The starting design is a helical minibinder of 68 residues, set against a DUF7689 domain-containing protein from Frateuria aurantia. Modelling finds no reliable way for it to sit on this target.

Target sequence: MPGGNLMGDWFDLAKEKGFPRLTKSSSRITSTETSRYNCLAWAANVENRWWWPYGDAWWPENVPRTLDIDSLKAAYRTVGFVDCNDGLLEADIEKIALYALNSEFTHAARQLPSGKWASKMGHSHDIEHDCVTTVEGGIYGECVAYMCRRRAID

Starting design: MRERFARALKGLRLPAIAEFMREVIKDPSAFSLSELELLEEAAEILMEFGNIPEELYEEFLREVERRR

This is the structural model for those sequences.
Amino acid sequence: MPGGNLMGDWFDLAKEKGFPRLTKSSSRITSTETSRYNCLAWAANVENRWWWPYGDAWWPENVPRTLDIDSLKAAYRTVGFVDCNDGLLEADIEKIALYALNSEFTHAARQLPSGKWASKMGHSHDIEHDCVTTVEGGIYGECVAYMCRRRAID
Amino acid sequence: MRERFARALKGLRLPAIAEFMREVIKDPSAFSLSELELLEEAAEILMEFGNIPEELYEEFLREVERRR
């Protein structure tokens, strides 16, 4: 008998199609599917547009429109991120993890106050996952850098 | 180009896949039905989980449907 719910079926499909380390025990779905924003926008706390260097998506002016990790970092610097050395949880600091495959960036995940991570999975769901490595090993490649900024006071 | 095609599909590399989708839109006859089906599968995954523009995907699908 199949897994029995839509959320379980999604994880099986994702694991098979490009996320070999993704499991239901290490992650959970936290949104409905949406095309209103992508992973890069989500990592910067933006939910009303796509961030991407090509197409109709938004990209900061005067940042190169390339898939180099340095261009991605430059884009995040426009919203206050700076390089940092690791993904360890630090008080009053929010972090993002930047992913690349074959030297081209693919994805960004944002750190939650719990120390877990959140990722917007393209046109699909937001997910929460235990480690940066949970979404590695497939179509996003590997985490290659971290950036951080001071957490905003609500 | 054929080797680039096979490598791009195997690795599901978004920039290369998007480039092949644009090539199909420009000249669908340059690809066999088998190649179009493989590319469609890869594009579907990248549309679901990646950053492929929706309009590119829709136009690509129209060309694949015309070949059926």

However plausible they seem, all structures and binding effects here are computed, and none is measured. Each mutant is compared with its parent, the best design so far, and every change is made in the binder.

Q: If L12V and F49R go into the binder, is the complex predicted to be more or less stable?

A: Less stable. L12V shortens a loop side chain, and F49R swaps an aromatic ring in helix 3 for a positive charge. Neither parent nor mutant has a dependable pose, so contacts cannot explain the loss. The starting design remains the parent.

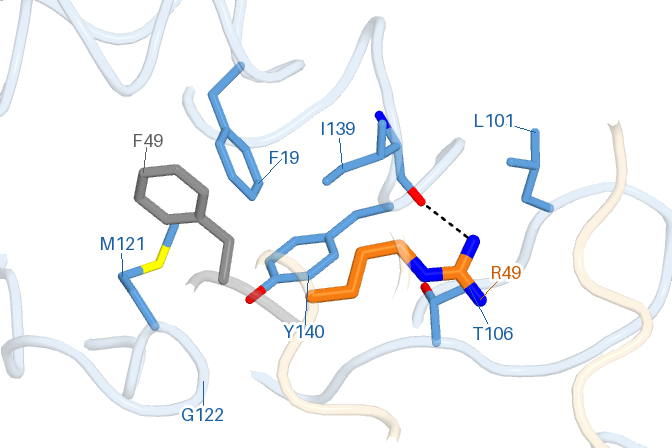
F49R is shown near target F19, M121 and I139, with the old side chain gray, the new one orange and target residues blue. These views use one predicted model apiece and draw its polar contacts as dashes; some don't hold up in repeat predictions, and the text doesn't count them.

Q: Does predicted binding survive L12F and R13Y intact?

A: Yes, it stays about the same. Two neighboring loop residues become aromatic and a positive charge disappears, but the binder's placement is still uncertain. Neither change is kept.

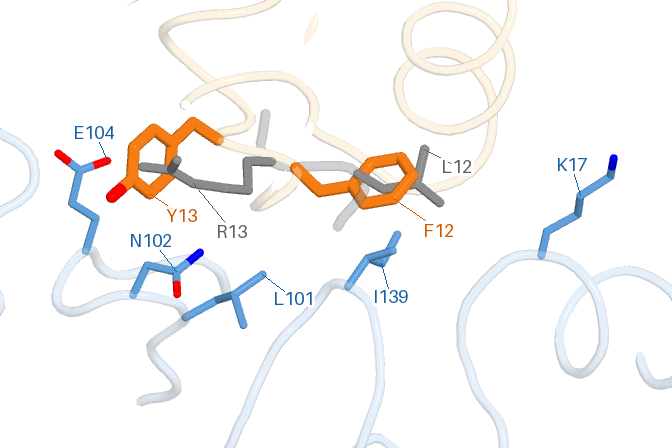
L12F and R13Y are shown with target L101, N102, E104 and I139.

Q: Do L12Y and E41K make this a better or a worse binder in the model?

A: Neither; it stays comparable. A ring in the loop and a charge reversal in helix 3 leave the pose unresolved, and the parent stands.

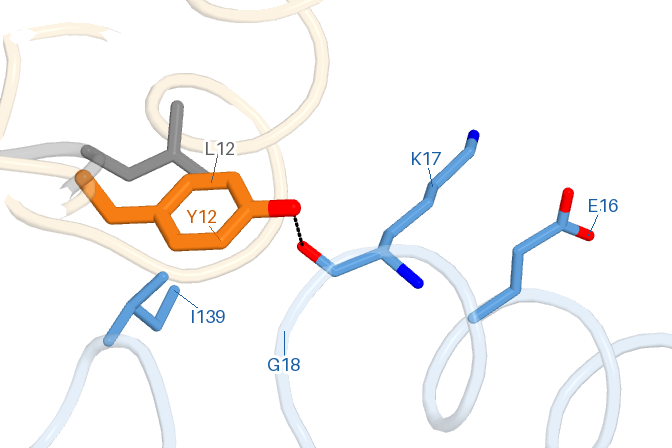
L12Y is shown with target E16, K17, G18 and I139.

Q: With F49D and E55Q, is the modelled complex more or less stable?

A: Less stable. The ring at 49 gives way to a short acid, while helix 4 loses a negative charge. There is no trustworthy pose to interpret, though both weakened mutants so far put a charge in place of binder F49. The pair is dropped.

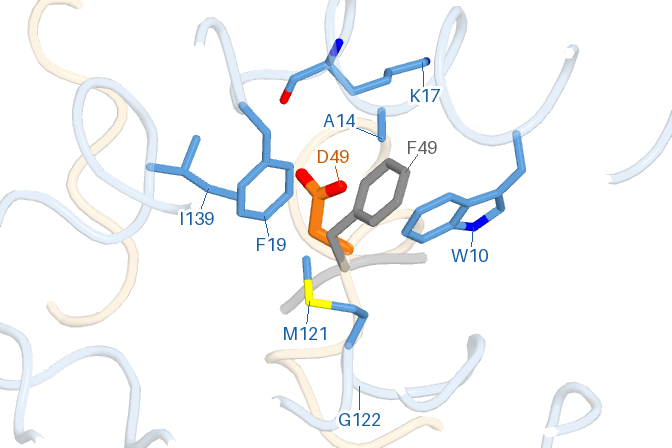
F49D is shown with target W10, A14, K17 and F19.

Q: Is binding expected to survive L14Q intact?

A: Yes, and it improves. The binder now takes a definite pose, with Q14, at the start of helix 2, brushing target T106, I139 and Y140. Glutamine can form hydrogen bonds that leucine's side chain cannot, but such light contacts do not explain the gain. This mutant becomes the parent.

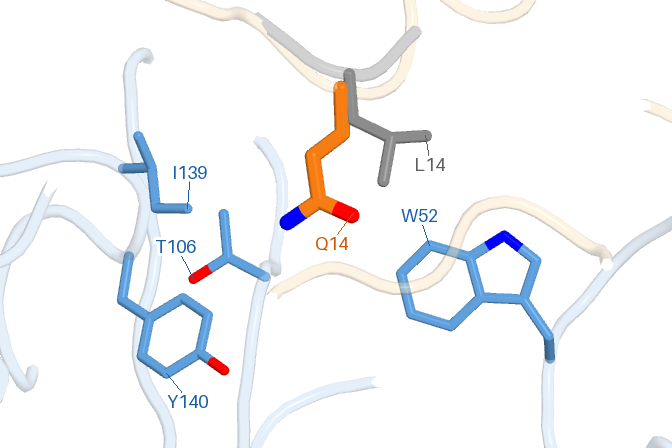
L14Q is shown with target W52, T106, I139 and Y140.

Q: Do I45Y and F49L yield a better or a worse predicted binder?

A: A far worse binder. In the parent's helix 3, I45 rests against target K17, while F49 nestles among target W10, A14 and F19 and hydrogen-bonds through its backbone to Y140. The mutant has no reliable pose. Tyrosine may be too bulky or leucine a poor fit, and this pair cannot separate the two. Both are discarded.

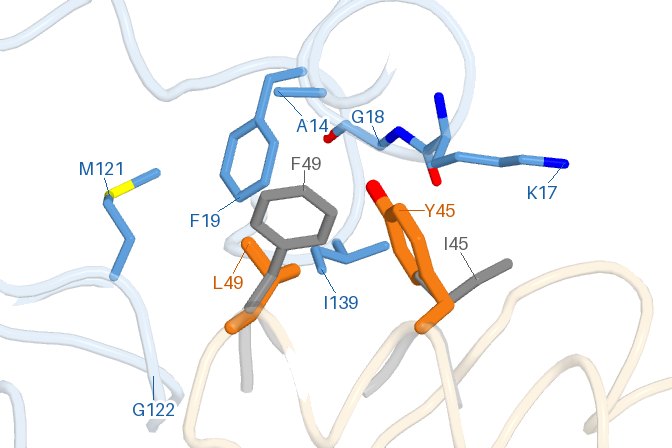
I45Y and F49L are shown near target A14, K17 and F19, with the mutant laid onto the parent's pose.

Q: If L12G goes in, is the computed complex more or less stable?

A: About equally stable. Binder L12 leans on target I139, whereas glycine only grazes target L101. Removing the side chain costs so little that its contact is probably dispensable. The parent keeps L12.

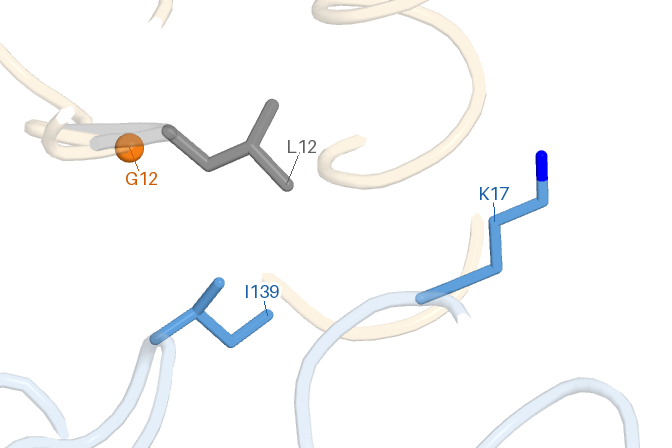
L12G is shown with target K17 and I139.

Q: Does modelled binding survive F49L alone?

A: No, it weakens sharply. This change is enough to unsettle the pose, even with I45 untouched. Leucine is hydrophobic too, so the pocket formed by target W10, A14 and F19 seems to need more than a greasy side chain, probably the size and flat face of an aromatic ring. F49 stays.

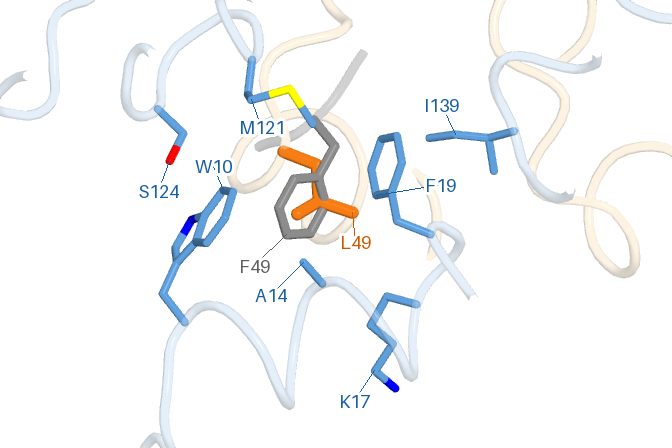
F49L is shown with target W10, A14, F19 and M121.

Q: Is the binder predicted to be better or worse with N51D?

A: Worse. Binder N51, in the loop after helix 3, lies against target W50 and W52 and hydrogen-bonds to target N38 and the backbone of T106. Aspartate keeps all of this except the bond to T106. The likely reason is that asparagine's amide can donate a hydrogen bond to a backbone carbonyl, which a charged carboxylate cannot. N51 is retained.

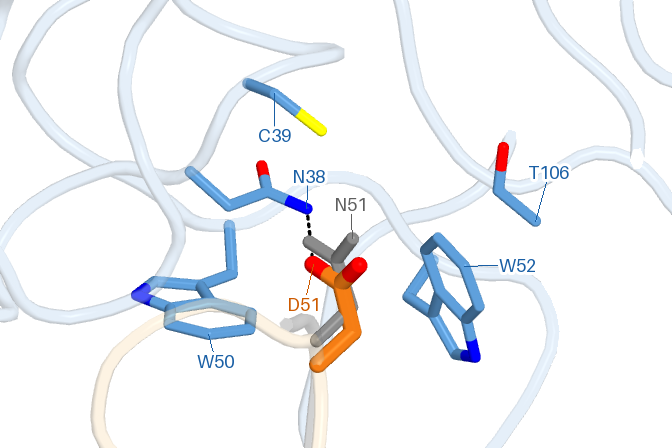
N51D is shown with target N38, W50, W52 and T106.

Q: Should L12Q and E54I leave the modelled complex more or less stable?

A: About equally stable. Q12 rests on target I139 much as leucine does. In helix 4, E54 only skims target S35 and H123, and isoleucine makes firmer contact with H123. That extra packing brings no net gain, and neither change is carried forward.

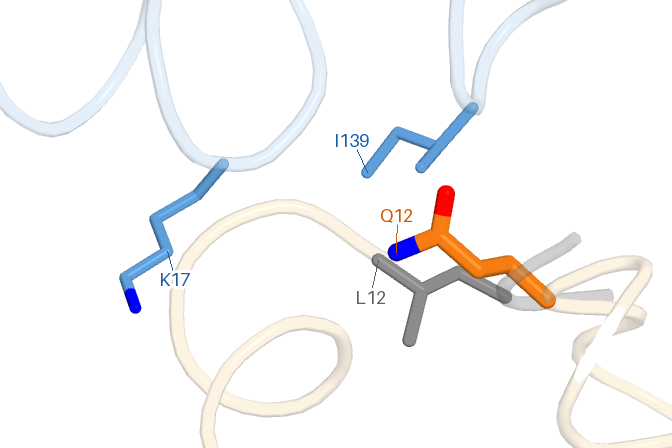
L12Q is shown with target K17 and I139.

Q: Does predicted binding come through R13S and P15K intact?

A: Yes, and it improves. The salt bridge from binder R13 to target E104 becomes a hydrogen bond from S13. P15 in helix 2 touches target L67 and E104, while K15 keeps only L67. Elsewhere, binder Q14 gains contact with target W52, and binder F49 with target K17. The binder may be seating itself better, though neither change can claim the credit alone. Both pass into the new parent.

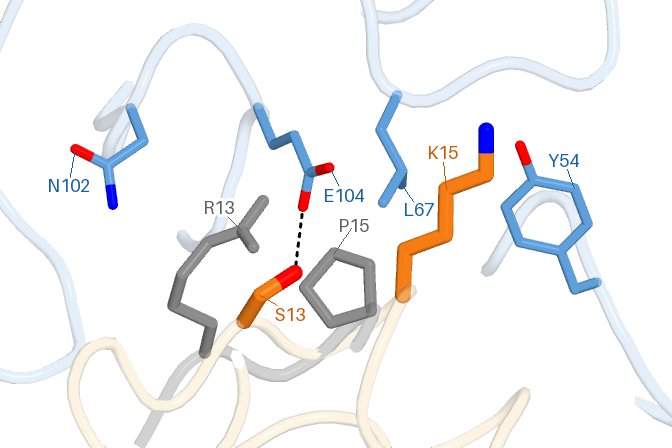
R13S and P15K are shown with target Y54, L67, N102 and E104.

Q: Do F49L and N51S make for a better or a worse binder in the model?

A: A far worse binder. The parent holds F49 among target W10, A14, K17 and F19, and N51 links target N38 to the backbone of T106. With both replaced, the model can no longer place the binder with confidence. F49L does comparable damage alone in the previous parent, so the cost of serine is unknown. The pair is dropped.

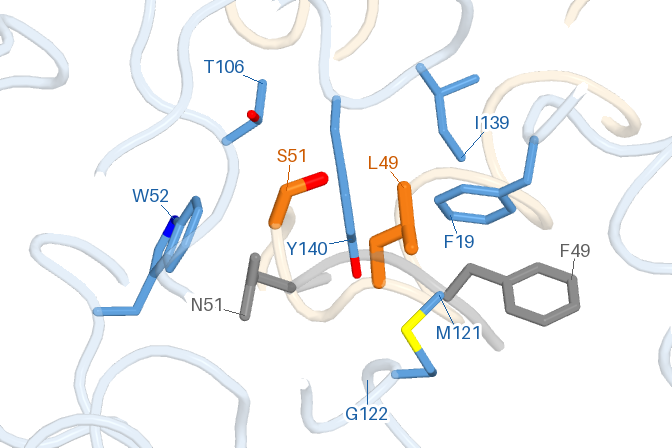
F49L and N51S are shown with target F19, W52, T106 and Y140.

Q: If A18F and I45L go in, is the complex expected to be more or less stable?

A: More stable. A18 in helix 2 has no lasting contact, but F18 reaches target Y54 and G55. L45 keeps isoleucine's contact with target K17 and adds I139. Binder E48 loses a backbone hydrogen bond to target S124, but also escapes the like charge of target E33. Added hydrophobic contact and reduced repulsion could both help, and the two changes share the result. This mutant is the new parent.

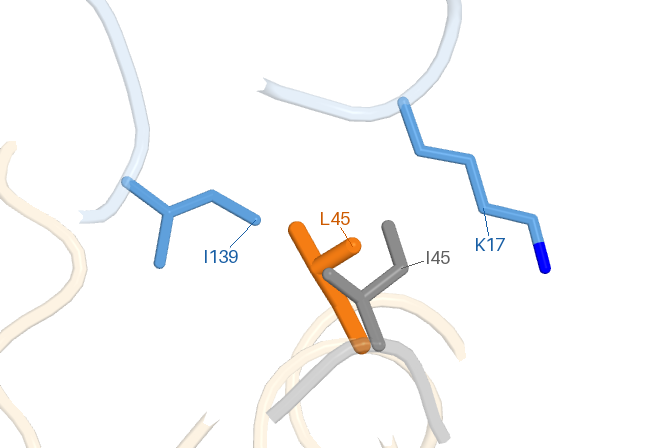
I45L is shown with target K17 and I139.

Q: Does computed binding survive G50L intact?

A: No, it weakens greatly. Binder G50, in the loop between F49 and N51, lightly touches target W50, G122 and H123. Leucine presses against target Y140 instead, while binder L45 loses target I139 and binder E48 returns to the vicinity of target E33. The turn probably needs glycine's small size or backbone freedom, so that a side chain displaces its neighbors. G50 stays.

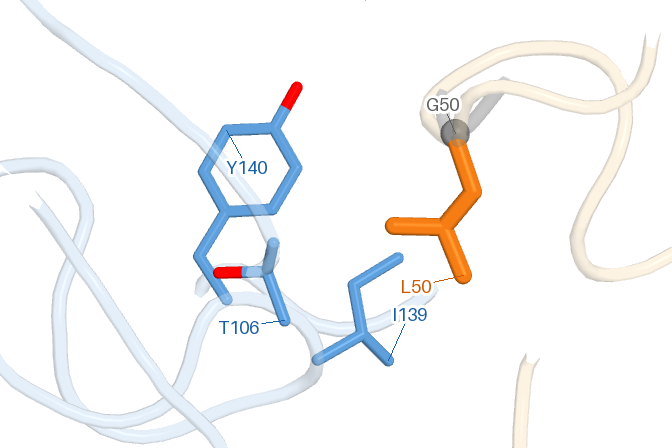
G50L is shown with target T106, I139 and Y140.

Q: Are E48Q and G50A predicted to make the binder better or worse?

A: Far worse. Q48 keeps the backbone hydrogen bond to target H123 and adds one to S124, but loses the salt bridge to target K17. A50 makes only faint contacts, much like glycine's. Binder F49 shifts from target K17 and I139 toward L13, and binder L45 also loses I139. New contacts from binder L12 and K15 do not compensate. The missing charge, the added methyl group or both may be responsible, and neither change is kept.

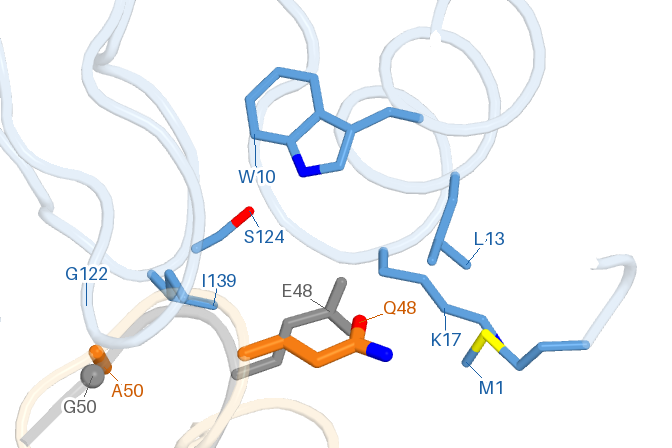
E48Q and G50A are shown with target K17, G122, S124 and I139.

Q: With L45M and F49V, is the predicted complex more or less stable?

A: Much less stable. M45 only brushes target K17 and I139, where leucine sits snugly. V49 touches target F19, I139 and Y140 but loses W10, A14, K17 and the backbone hydrogen bond to Y140. Binder E48 gives up its bonds to target K17 and H123, although binder E44 takes over the salt bridge. An underfilled pocket would agree with the F49L result, but methionine may contribute too. The parent stands.

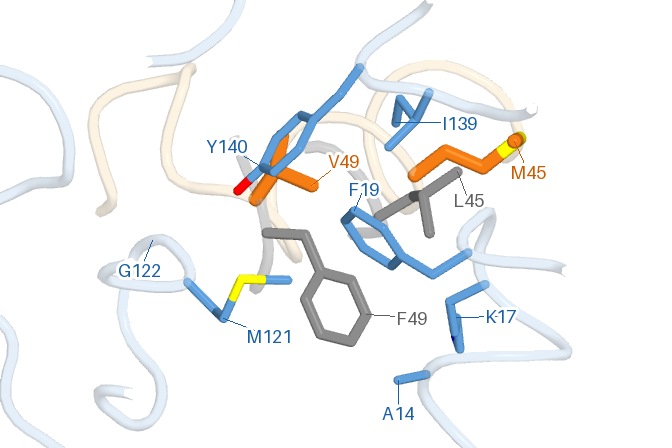
L45M and F49V are shown with target A14, K17, F19 and I139.

Q: Is binding expected to survive M47Y and E54R intact?

A: Yes, and it improves. Y47 in helix 3 lies against target H123, as methionine does, and R54 skims target S35 and H123, as glutamate does. Farther away, binder Q14 trades target W52 for L67 and a hydrogen bond to the F105 backbone. Binder L12 regains target I139, and binder N51 loses its packing against target W50. A ring may suit the histidine better, but the contacts do not single out either change. Both are kept.

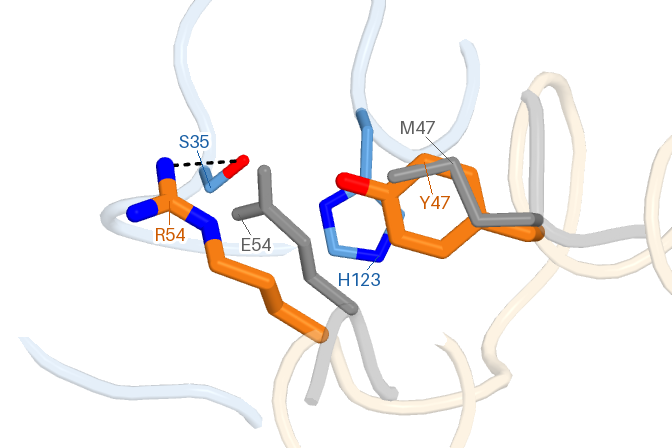
M47Y and E54R are shown with target S35 and H123.

That mutant is the best design overall. It carries R13S, L14Q, P15K, A18F, I45L, M47Y and E54R, has a confidently modelled interface, and is predicted to bind far better than the starting design.

Final design: MRERFARALKGLSQKAIFEFMREVIKDPSAFSLSELELLEEAAELLYEFGNIPRELYEEFLREVERRR

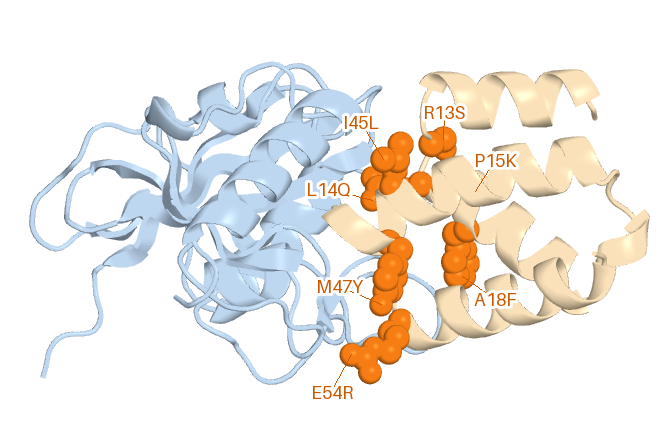
The whole final complex is shown with the target pale blue, the binder pale orange and side chains that differ from the start as orange spheres.

Above all, the predictions favor phenylalanine at binder position 49, seated among target W10, A14, K17, F19 and I139, with its backbone bonded to Y140. They favor glycine at 50 and asparagine at 51, whose amide links target N38 and the T106 backbone beside W52. Around this core, the best design offers leucine at 45 and an acid at 48 to target K17, and tyrosine at 47 to target H123, which also bonds to the backbone of binder E48 and I52.

In a second patch, the predictions favor glutamine at binder position 14, which ends up touching target L67 and bonding to the F105 backbone. Serine at 13 bonds to target E104, lysine at 15 meets target Y54, and phenylalanine at 18 covers target W52, Y54 and G55. These three residues, like L45, Y47 and R54, are supported only as members of paired changes. Binder position 12 appears tolerant.

The predictions argue against a smaller or charged side chain at binder position 49, bulk at 50 and an acid at 51. Removing the charge at 48 and adding even a methyl group at 50 are costly together, so both deserve caution.